Client: The target is a Streptomyces transcriptional regulator with an XRE-family HTH domain.

Target sequence: MKMRAARRTARLTQQQLADRIECEVKSISRWENGYRAPDLNDLIRIADALGVPLADLVRDPAAGAGDPPAAGR

Starting nanobody, numbered sequentially along the chain: QVQLQESGGGLVQAGSSLRLACAATGSDVLPPYMGWYRQAPGKQRGMVAIINVFGSTNYADSVKGRFTISRDNAKNTVYLQMNSLKPEDTATYYCHAQENLYRRGELVKYDYWGQGTQVTVSS

Predicted complex (target, then binder):
Amino acid sequence: MKMRAARRTARLTQQQLADRIECEVKSISRWENGYRAPDLNDLIRIADALGVPLADLVRDPAAGAGDPPAAGR
Amino acid sequence: QVQLQESGGGLVQAGSSLRLACAATGSDVLPPYMGWYRQAPGKQRGMVAIINVFGSTNYADSVKGRFTISRDNAKNTVYLQMNSLKPEDTATYYCHAQENLYRRGELVKYDYWGQGTQVTVSS
């Protein structure tokens, strides 16, 4: 599940998420629209505020056809 | 401030089922983690089941295969379906929620607890 979807699932506005991770709301908007990539620290803060493993924010939820099974975790 | 209200406890015979519910109020935001803990007389409070907003779950070994936690984000409510109940499941069941946020660069975790609902399973 991507960052926008995860934020909306938690019922957070962009402003509310920005407040929880202490960043500018413009950063959230730019990350969700693809104008800027969040760095690792930003992703960690997002994962903490949403209460989810970091991998769930960045991982494609479906493995491609023919790929070996993902390592468990 | 999140407030949690449990319901659905009671007295049942071994082998029966119960469904607990916990409604979260006082916030429009869904808590990142919700779950159920239980405490039997003379024991410490222990985790039973946890669920996040994405539906990922974790269970105590003693309830795997018998209990199912689920979450209705629209109602901000978490459920515990308890099947094949045993006398050993007798306890007060507490709803738990956790919120995380950063303040002054540091992660702060807030824990919220319900008042508890009694589940008694007789032989």

Consultant: All structures and outcomes here are computed predictions, with no binding measurements behind them.

Client: What does D28Q+Y102F do to the binder?

Consultant: D28, in CDR1, only grazes target R11. Y102, in CDR3, lies against target I21, E22, R45 and D48, hydrogen-bonds to D48 and shares a backbone hydrogen bond with R20. The variant is predicted to bind more weakly, so the starting sequence remains the working design. No reliable pose emerges. Losing the tyrosine hydroxyl may matter, but this pair cannot separate the two changes.

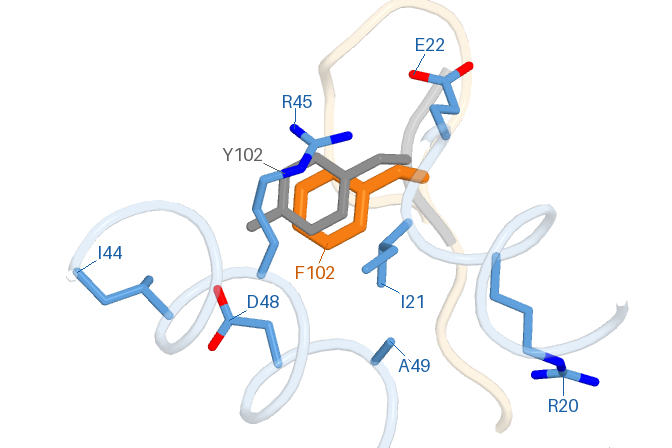
Y102F near target R20, I21, E22, R45 and D48, with the old side chain gray, the new one orange and target residues blue. Dashes in these pictures mark polar contacts in a single prediction; only those that persist from model to model count as bonds in the text.

Client: What about L30F?

Consultant: L30, in CDR1, rests against target A10 and R11, with a backbone hydrogen bond to A10. Predicted binding is about the same, and the change is not kept. F30 only brushes A10. Binder F54 gains contact with target D56 while binder N73 loses its hydrogen bond to R11, so gains and losses may cancel.

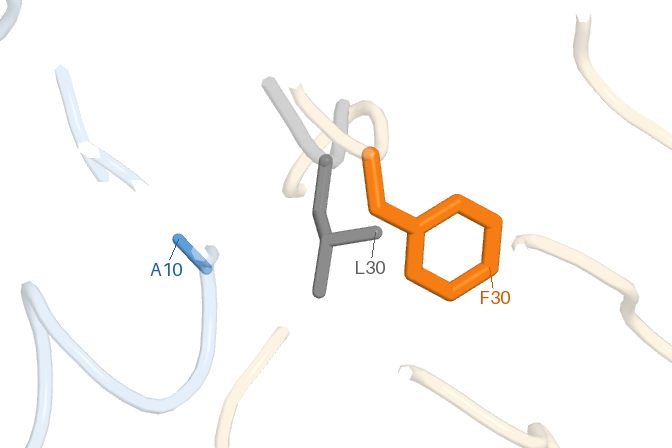
L30F beside target A10, with the old binder laid onto the new pose.

Client: And P32R?

Consultant: This CDR1 proline sits against target L50. Arginine is predicted to diminish binding, so proline stays. The binder has no dependable placement; a long, charged side chain may be a poor substitute for a compact ring beside leucine.

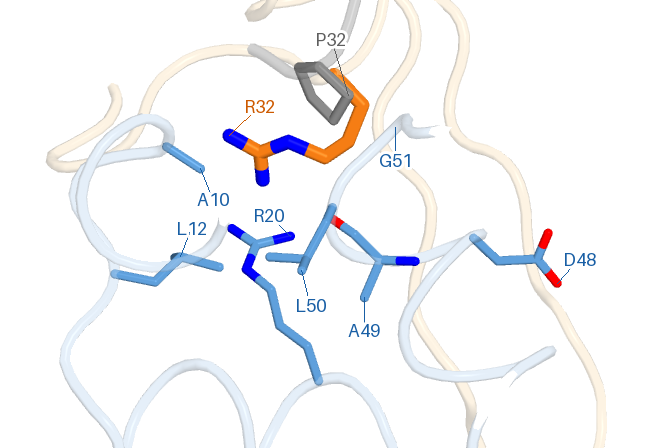
P32R among target A10, L12, D48, A49 and L50.

Client: How does E99S fare?

Consultant: E99, in CDR3, makes only marginal contact with target R20. The variant is a poorer predicted binder and is set aside. Its pose is uncertain, but serine may give up a useful attraction between glutamate and the positive arginine.

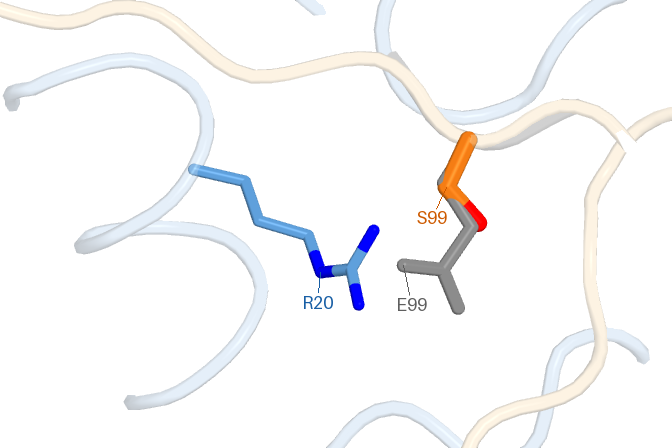
E99S near target R20, with the variant laid onto the earlier pose.

Client: What happens with L30E+Y102F?

Consultant: Binder L30 contacts target A10 and R11, while Y102 spans the patch around target I21 and D48. This pair is predicted to bind far more weakly and is dropped. There is no trustworthy pose. The loss exceeds that of D28Q+Y102F, hinting that a charge suits position 30 poorly, though L30E is not isolated.

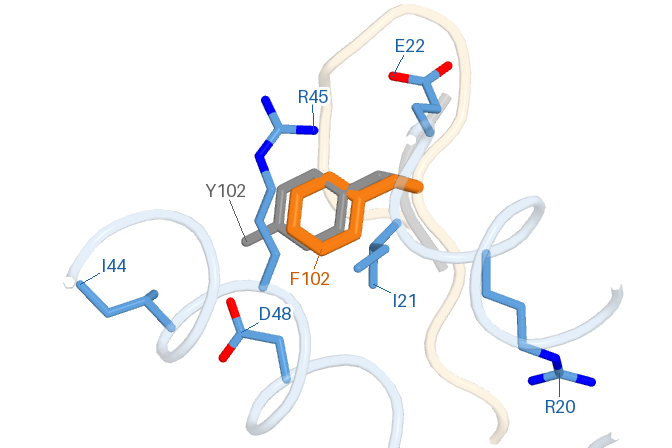
Y102F near target R20, I21, R45 and D48, with the variant laid onto the earlier pose.

Client: And L30F+N100A?

Consultant: L30 lies against target A10 and R11. N100, in CDR3, touches target D48 and hydrogen-bonds to its backbone. Together the changes are predicted to boost binding, and both enter the working design. The pose shifts: F30 meets R11, and A100 only skims target R20, D48 and A49. Binder Y33, N52 and V53 gain contacts with target P68, V52 and A6, respectively. Since L30F alone makes little difference, the smaller residue at 100 probably lets the binder settle differently, perhaps in concert with F30.

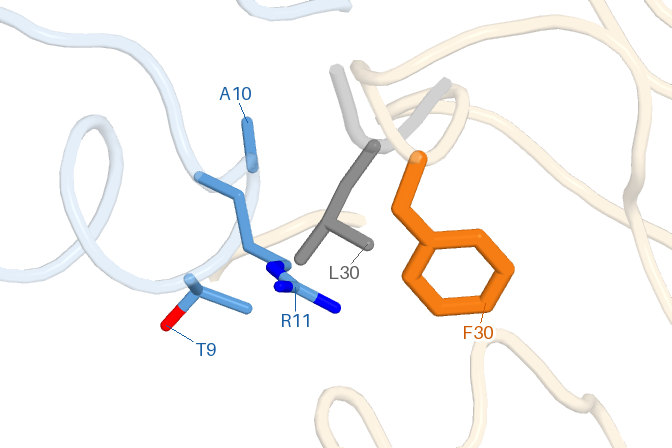
L30F beside target T9, A10 and R11, with the old binder laid onto the new pose.

Client: What does V29I+A100Q do?

Consultant: V29, in CDR1, leans on target L12, and A100 lightly touches target R20, D48 and A49. The variant is predicted to bind more weakly, so neither change is kept. I29 still meets L12 and Q100 reaches D48, but binder Y33 and Q98 lose contact with target P68 and P69. Renewed bulk at 100 could be responsible, as could the larger residue at 29.

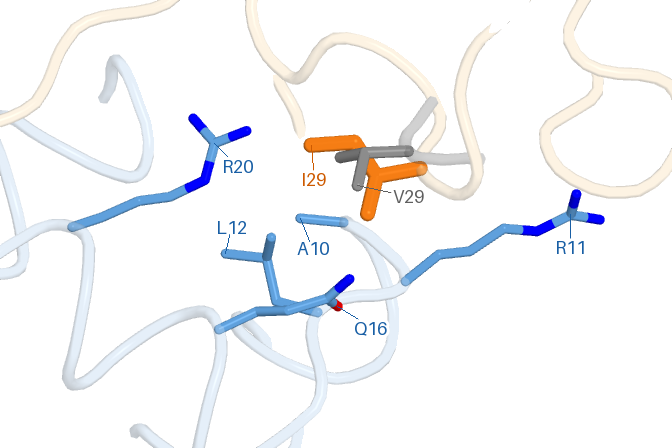
V29I among target A10, R11, L12, Q16 and R20.

Client: How about Y33W?

Consultant: In the working design, Y33 of CDR1 contacts target G66 and P68 and hydrogen-bonds to the G66 backbone. Tryptophan makes a poorer predicted binder and is not adopted. It merely grazes target G51, and binder N52, V53 and F54 lose their respective contacts with target V52, A6 and L57. The larger ring may nudge neighboring CDR2 out of place.

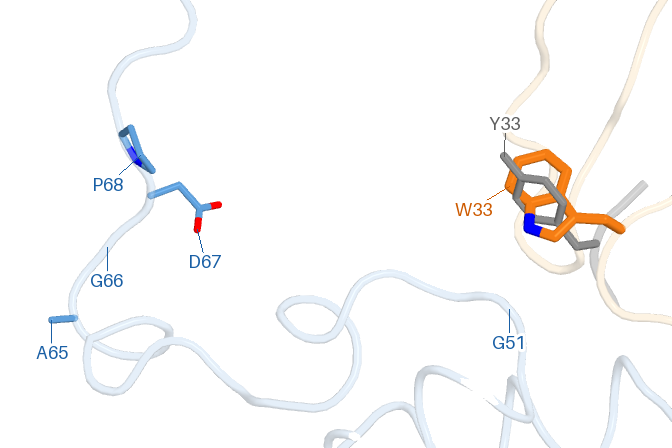
Y33W near target G51, G66 and P68.

Client: What is the effect of Y102P?

Consultant: Y102 hydrogen-bonds to target D48 and the R20 backbone while lying across I21, E22 and R45. Proline is predicted to diminish binding sharply, so tyrosine stays. No convincing pose remains. Proline lacks both the aromatic ring and a backbone NH, so it could disrupt packing, hydrogen bonding and loop shape at once.

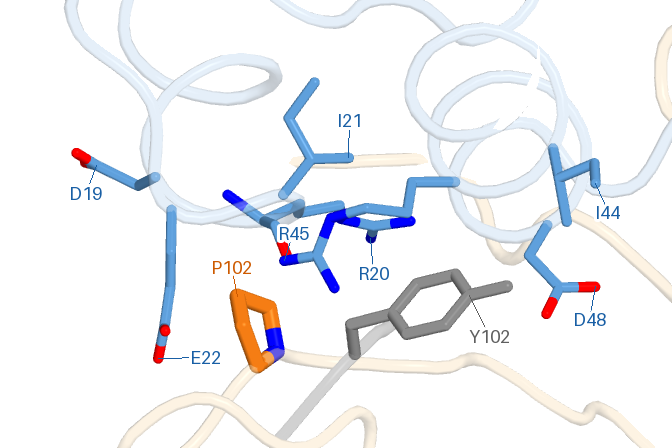
Y102P among target R20, I21, E22, R45 and D48.

Client: And V29T?

Consultant: V29 rests on target L12. With threonine, the nanobody is predicted to bind more tightly, and this becomes the working design. T29 keeps the L12 contact, while binder Y33 and Q98 lose theirs with target P68 and P69. Threonine is a more polar residue of similar shape, but the contacts do not explain the gain.

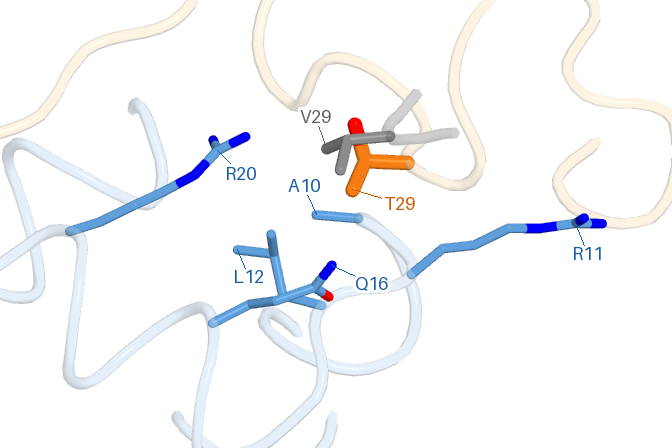
V29T among target A10, R11, L12, Q16 and R20.

Client: What about Y102N?

Consultant: The tyrosine bridges two stretches of the target, R20 to E22 on one side and R45 and D48 on the other. This variant is a much poorer predicted binder and is discarded. Its placement is unresolved. Asparagine can form hydrogen bonds, but is probably too short to fill the ring's space.

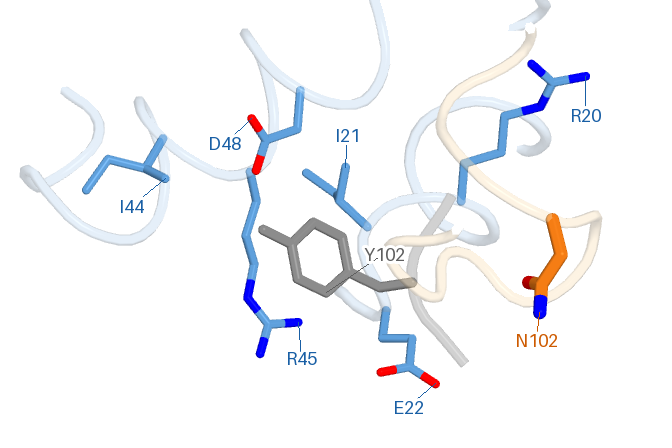
Y102N near target R20, I21, E22, R45 and D48, with the variant laid onto the earlier pose.

Client: How does F54G turn out?

Consultant: F54, in CDR2, nestles among target K2, A6, V52, D56 and L57. The glycine variant is predicted to bind far more weakly, so F54 is retained. There is no reliable pose to inspect. Removing the ring probably leaves a largely hydrophobic patch uncovered and may loosen the loop.

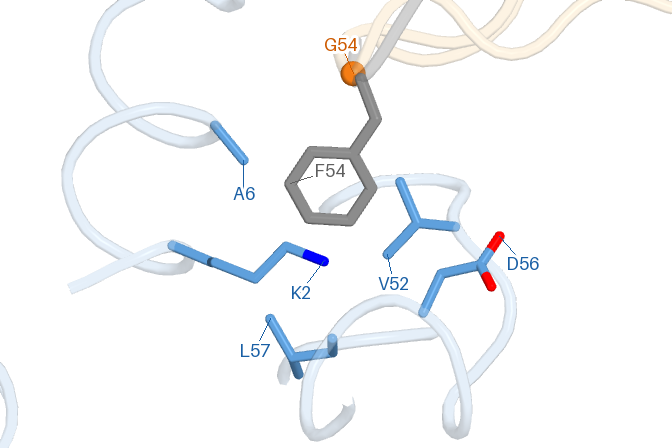
F54G near target K2, A6, V52, D56 and L57, with the variant laid onto the earlier pose.

Client: And N52H?

Consultant: Binder N52, also in CDR2, touches target V52. The change is predicted to diminish binding greatly and is left out. Histidine contacts target G51 and hydrogen-bonds to the backbones of L50 and G51, but the pose shifts. Binder V53 trades target A6 and T9 for A10, F54 picks up T9 and A10, and F30 loses a backbone hydrogen bond with A10. The new bonds apparently cannot repay the displacement of the surrounding loops.

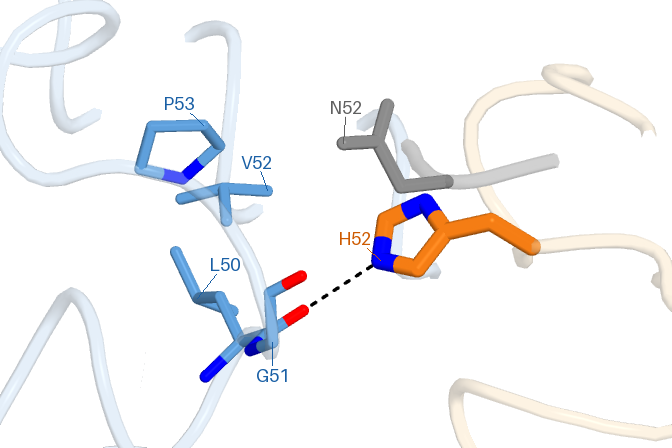
N52H beside target L50, G51, V52 and P53.

Client: What does D28I do?

Consultant: D28 sits at the fringe, just reaching target R11. Isoleucine gives a poorer predicted binder, so aspartate stays. I28 only brushes target R11 and Q16, which explains little. A negative charge near R11 may help, or a hydrophobic side chain may be unwelcome at this edge.

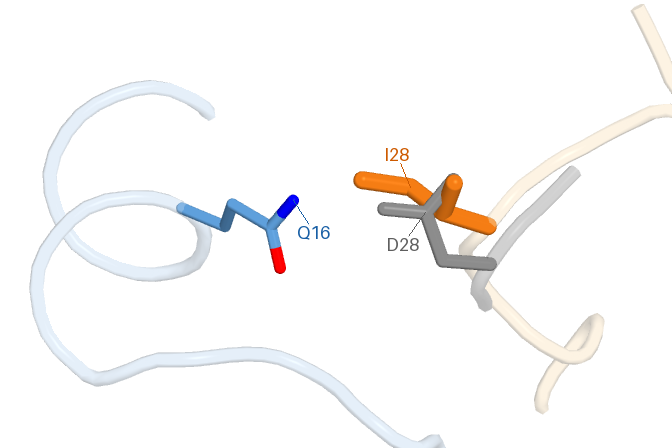
D28I near target Q16.

Client: How about P32Y?

Consultant: P32 lies against target L50. The variant is predicted to bind much more weakly and is not kept. Y32 finds no lasting contact, and the binder moves. Its Y33, Y37 and I50 meet target G51, A71 and P68, while its N52, V53 and N76 leave target V52, A6 and R11. As with arginine, the likely problem is excess bulk or the loss of proline's backbone constraint.

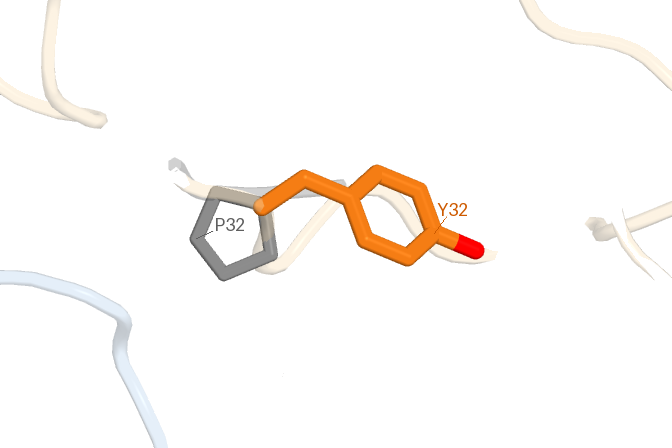
P32Y, with the old binder laid onto the new pose and no target residue close enough to draw.

Client: What happens with Y102H?

Consultant: Y102 both presses against and hydrogen-bonds to target D48, alongside its contacts with R20, I21, E22 and R45. Histidine is predicted to diminish binding severely, and the working design stands. H102 keeps the hydrogen bonds and most of the packing, losing only the packing against D48. The smaller, more polar ring may fill the site less well, though the contacts hardly account for so large a drop.

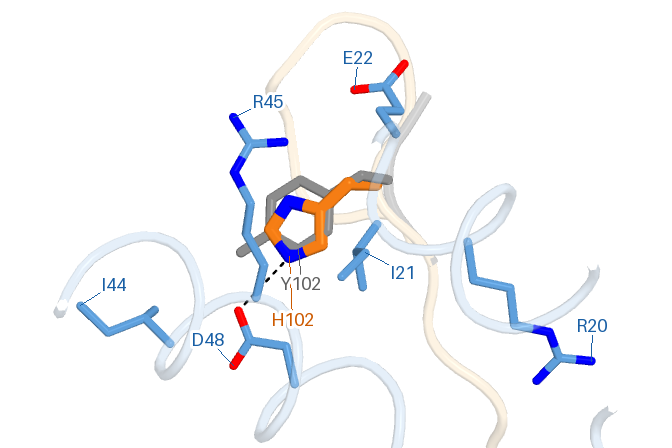
Y102H among target R20, I21, E22, R45 and D48.

Client: And Y33A?

Consultant: By now Y33 has only a glancing contact with target G51. The alanine variant is a better predicted binder and becomes the working design. A33 has no persistent target contact, so the benefit seems indirect. Given the tryptophan result, less bulk here may help neighboring residues seat themselves.

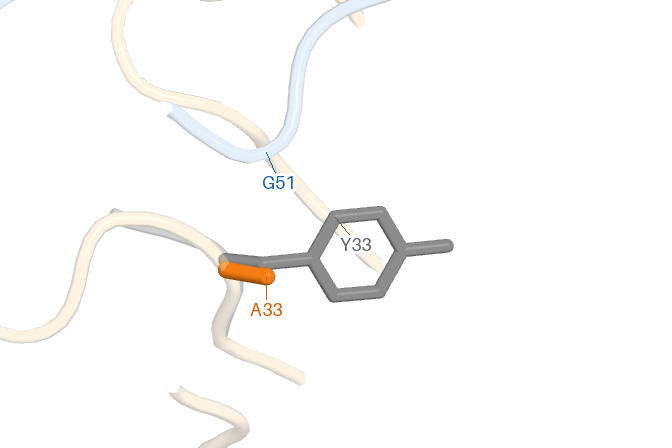
Y33A near target G51.

Client: What does Y102F do by itself?

Consultant: Y102 still contacts target I21, E22, R45 and D48, with hydrogen bonds to D48 and the R20 backbone. The variant is predicted to bind more weakly, so tyrosine remains. F102 preserves the packing and the backbone bond but loses the hydrogen bond to D48, which points to a contribution from the hydroxyl. That loss may also figure in the earlier pairs containing Y102F.

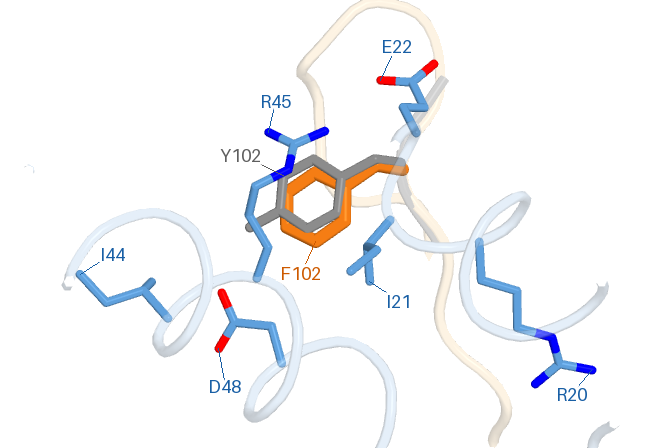
Y102F among target R20, I21, E22, R45 and D48.

Client: Which design comes out best overall?

Consultant: The one carrying V29T+L30F+Y33A+N100A. It is predicted to bind far more tightly than the starting nanobody, and its interface is modelled with confidence.

Final sequence: QVQLQESGGGLVQAGSSLRLACAATGSDTFPPAMGWYRQAPGKQRGMVAIINVFGSTNYADSVKGRFTISRDNAKNTVYLQMNSLKPEDTATYYCHAQEALYRRGELVKYDYWGQGTQVTVSS

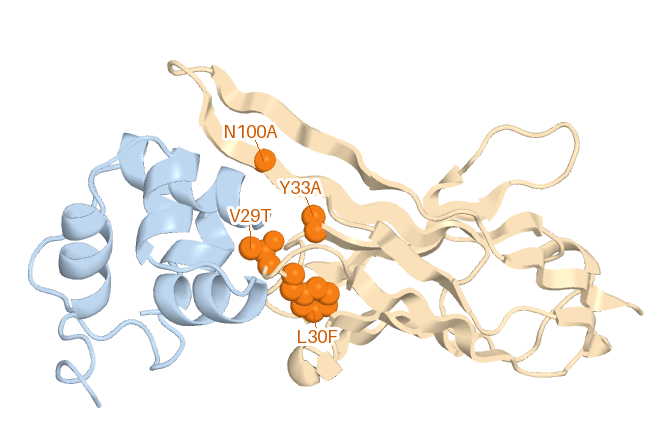
The whole final complex, with the target pale blue, the binder pale orange and side chains that differ from the start as orange spheres.

Client: So what does this target want from a binder?

Consultant: The predictions favor two aromatic anchors. Tyrosine at binder position 102 covers target I21, E22 and R45 and hydrogen-bonds to D48 and the R20 backbone. Phenylalanine at 54 covers the patch around target A6, V52 and L57, though glycine is its only comparison.

Around them, the predictions favor compact residues: binder P32 against target L50, N52 against target V52, and T29 against target L12. Acidic side chains appear useful near the target's arginines, with binder D28 near R11 and E99 forming a salt bridge to R20 in the final model. Alanine is favored at 33, and also at 100 when paired with F30, which lies against target A10 and R11.

They argue against replacing Y102, even with another ring, stripping the side chain from 54, removing those acidic residues, or adding bulk at 32, 33 or 52. Extra hydrogen bonds are not favored when they come with the neighboring loops displaced.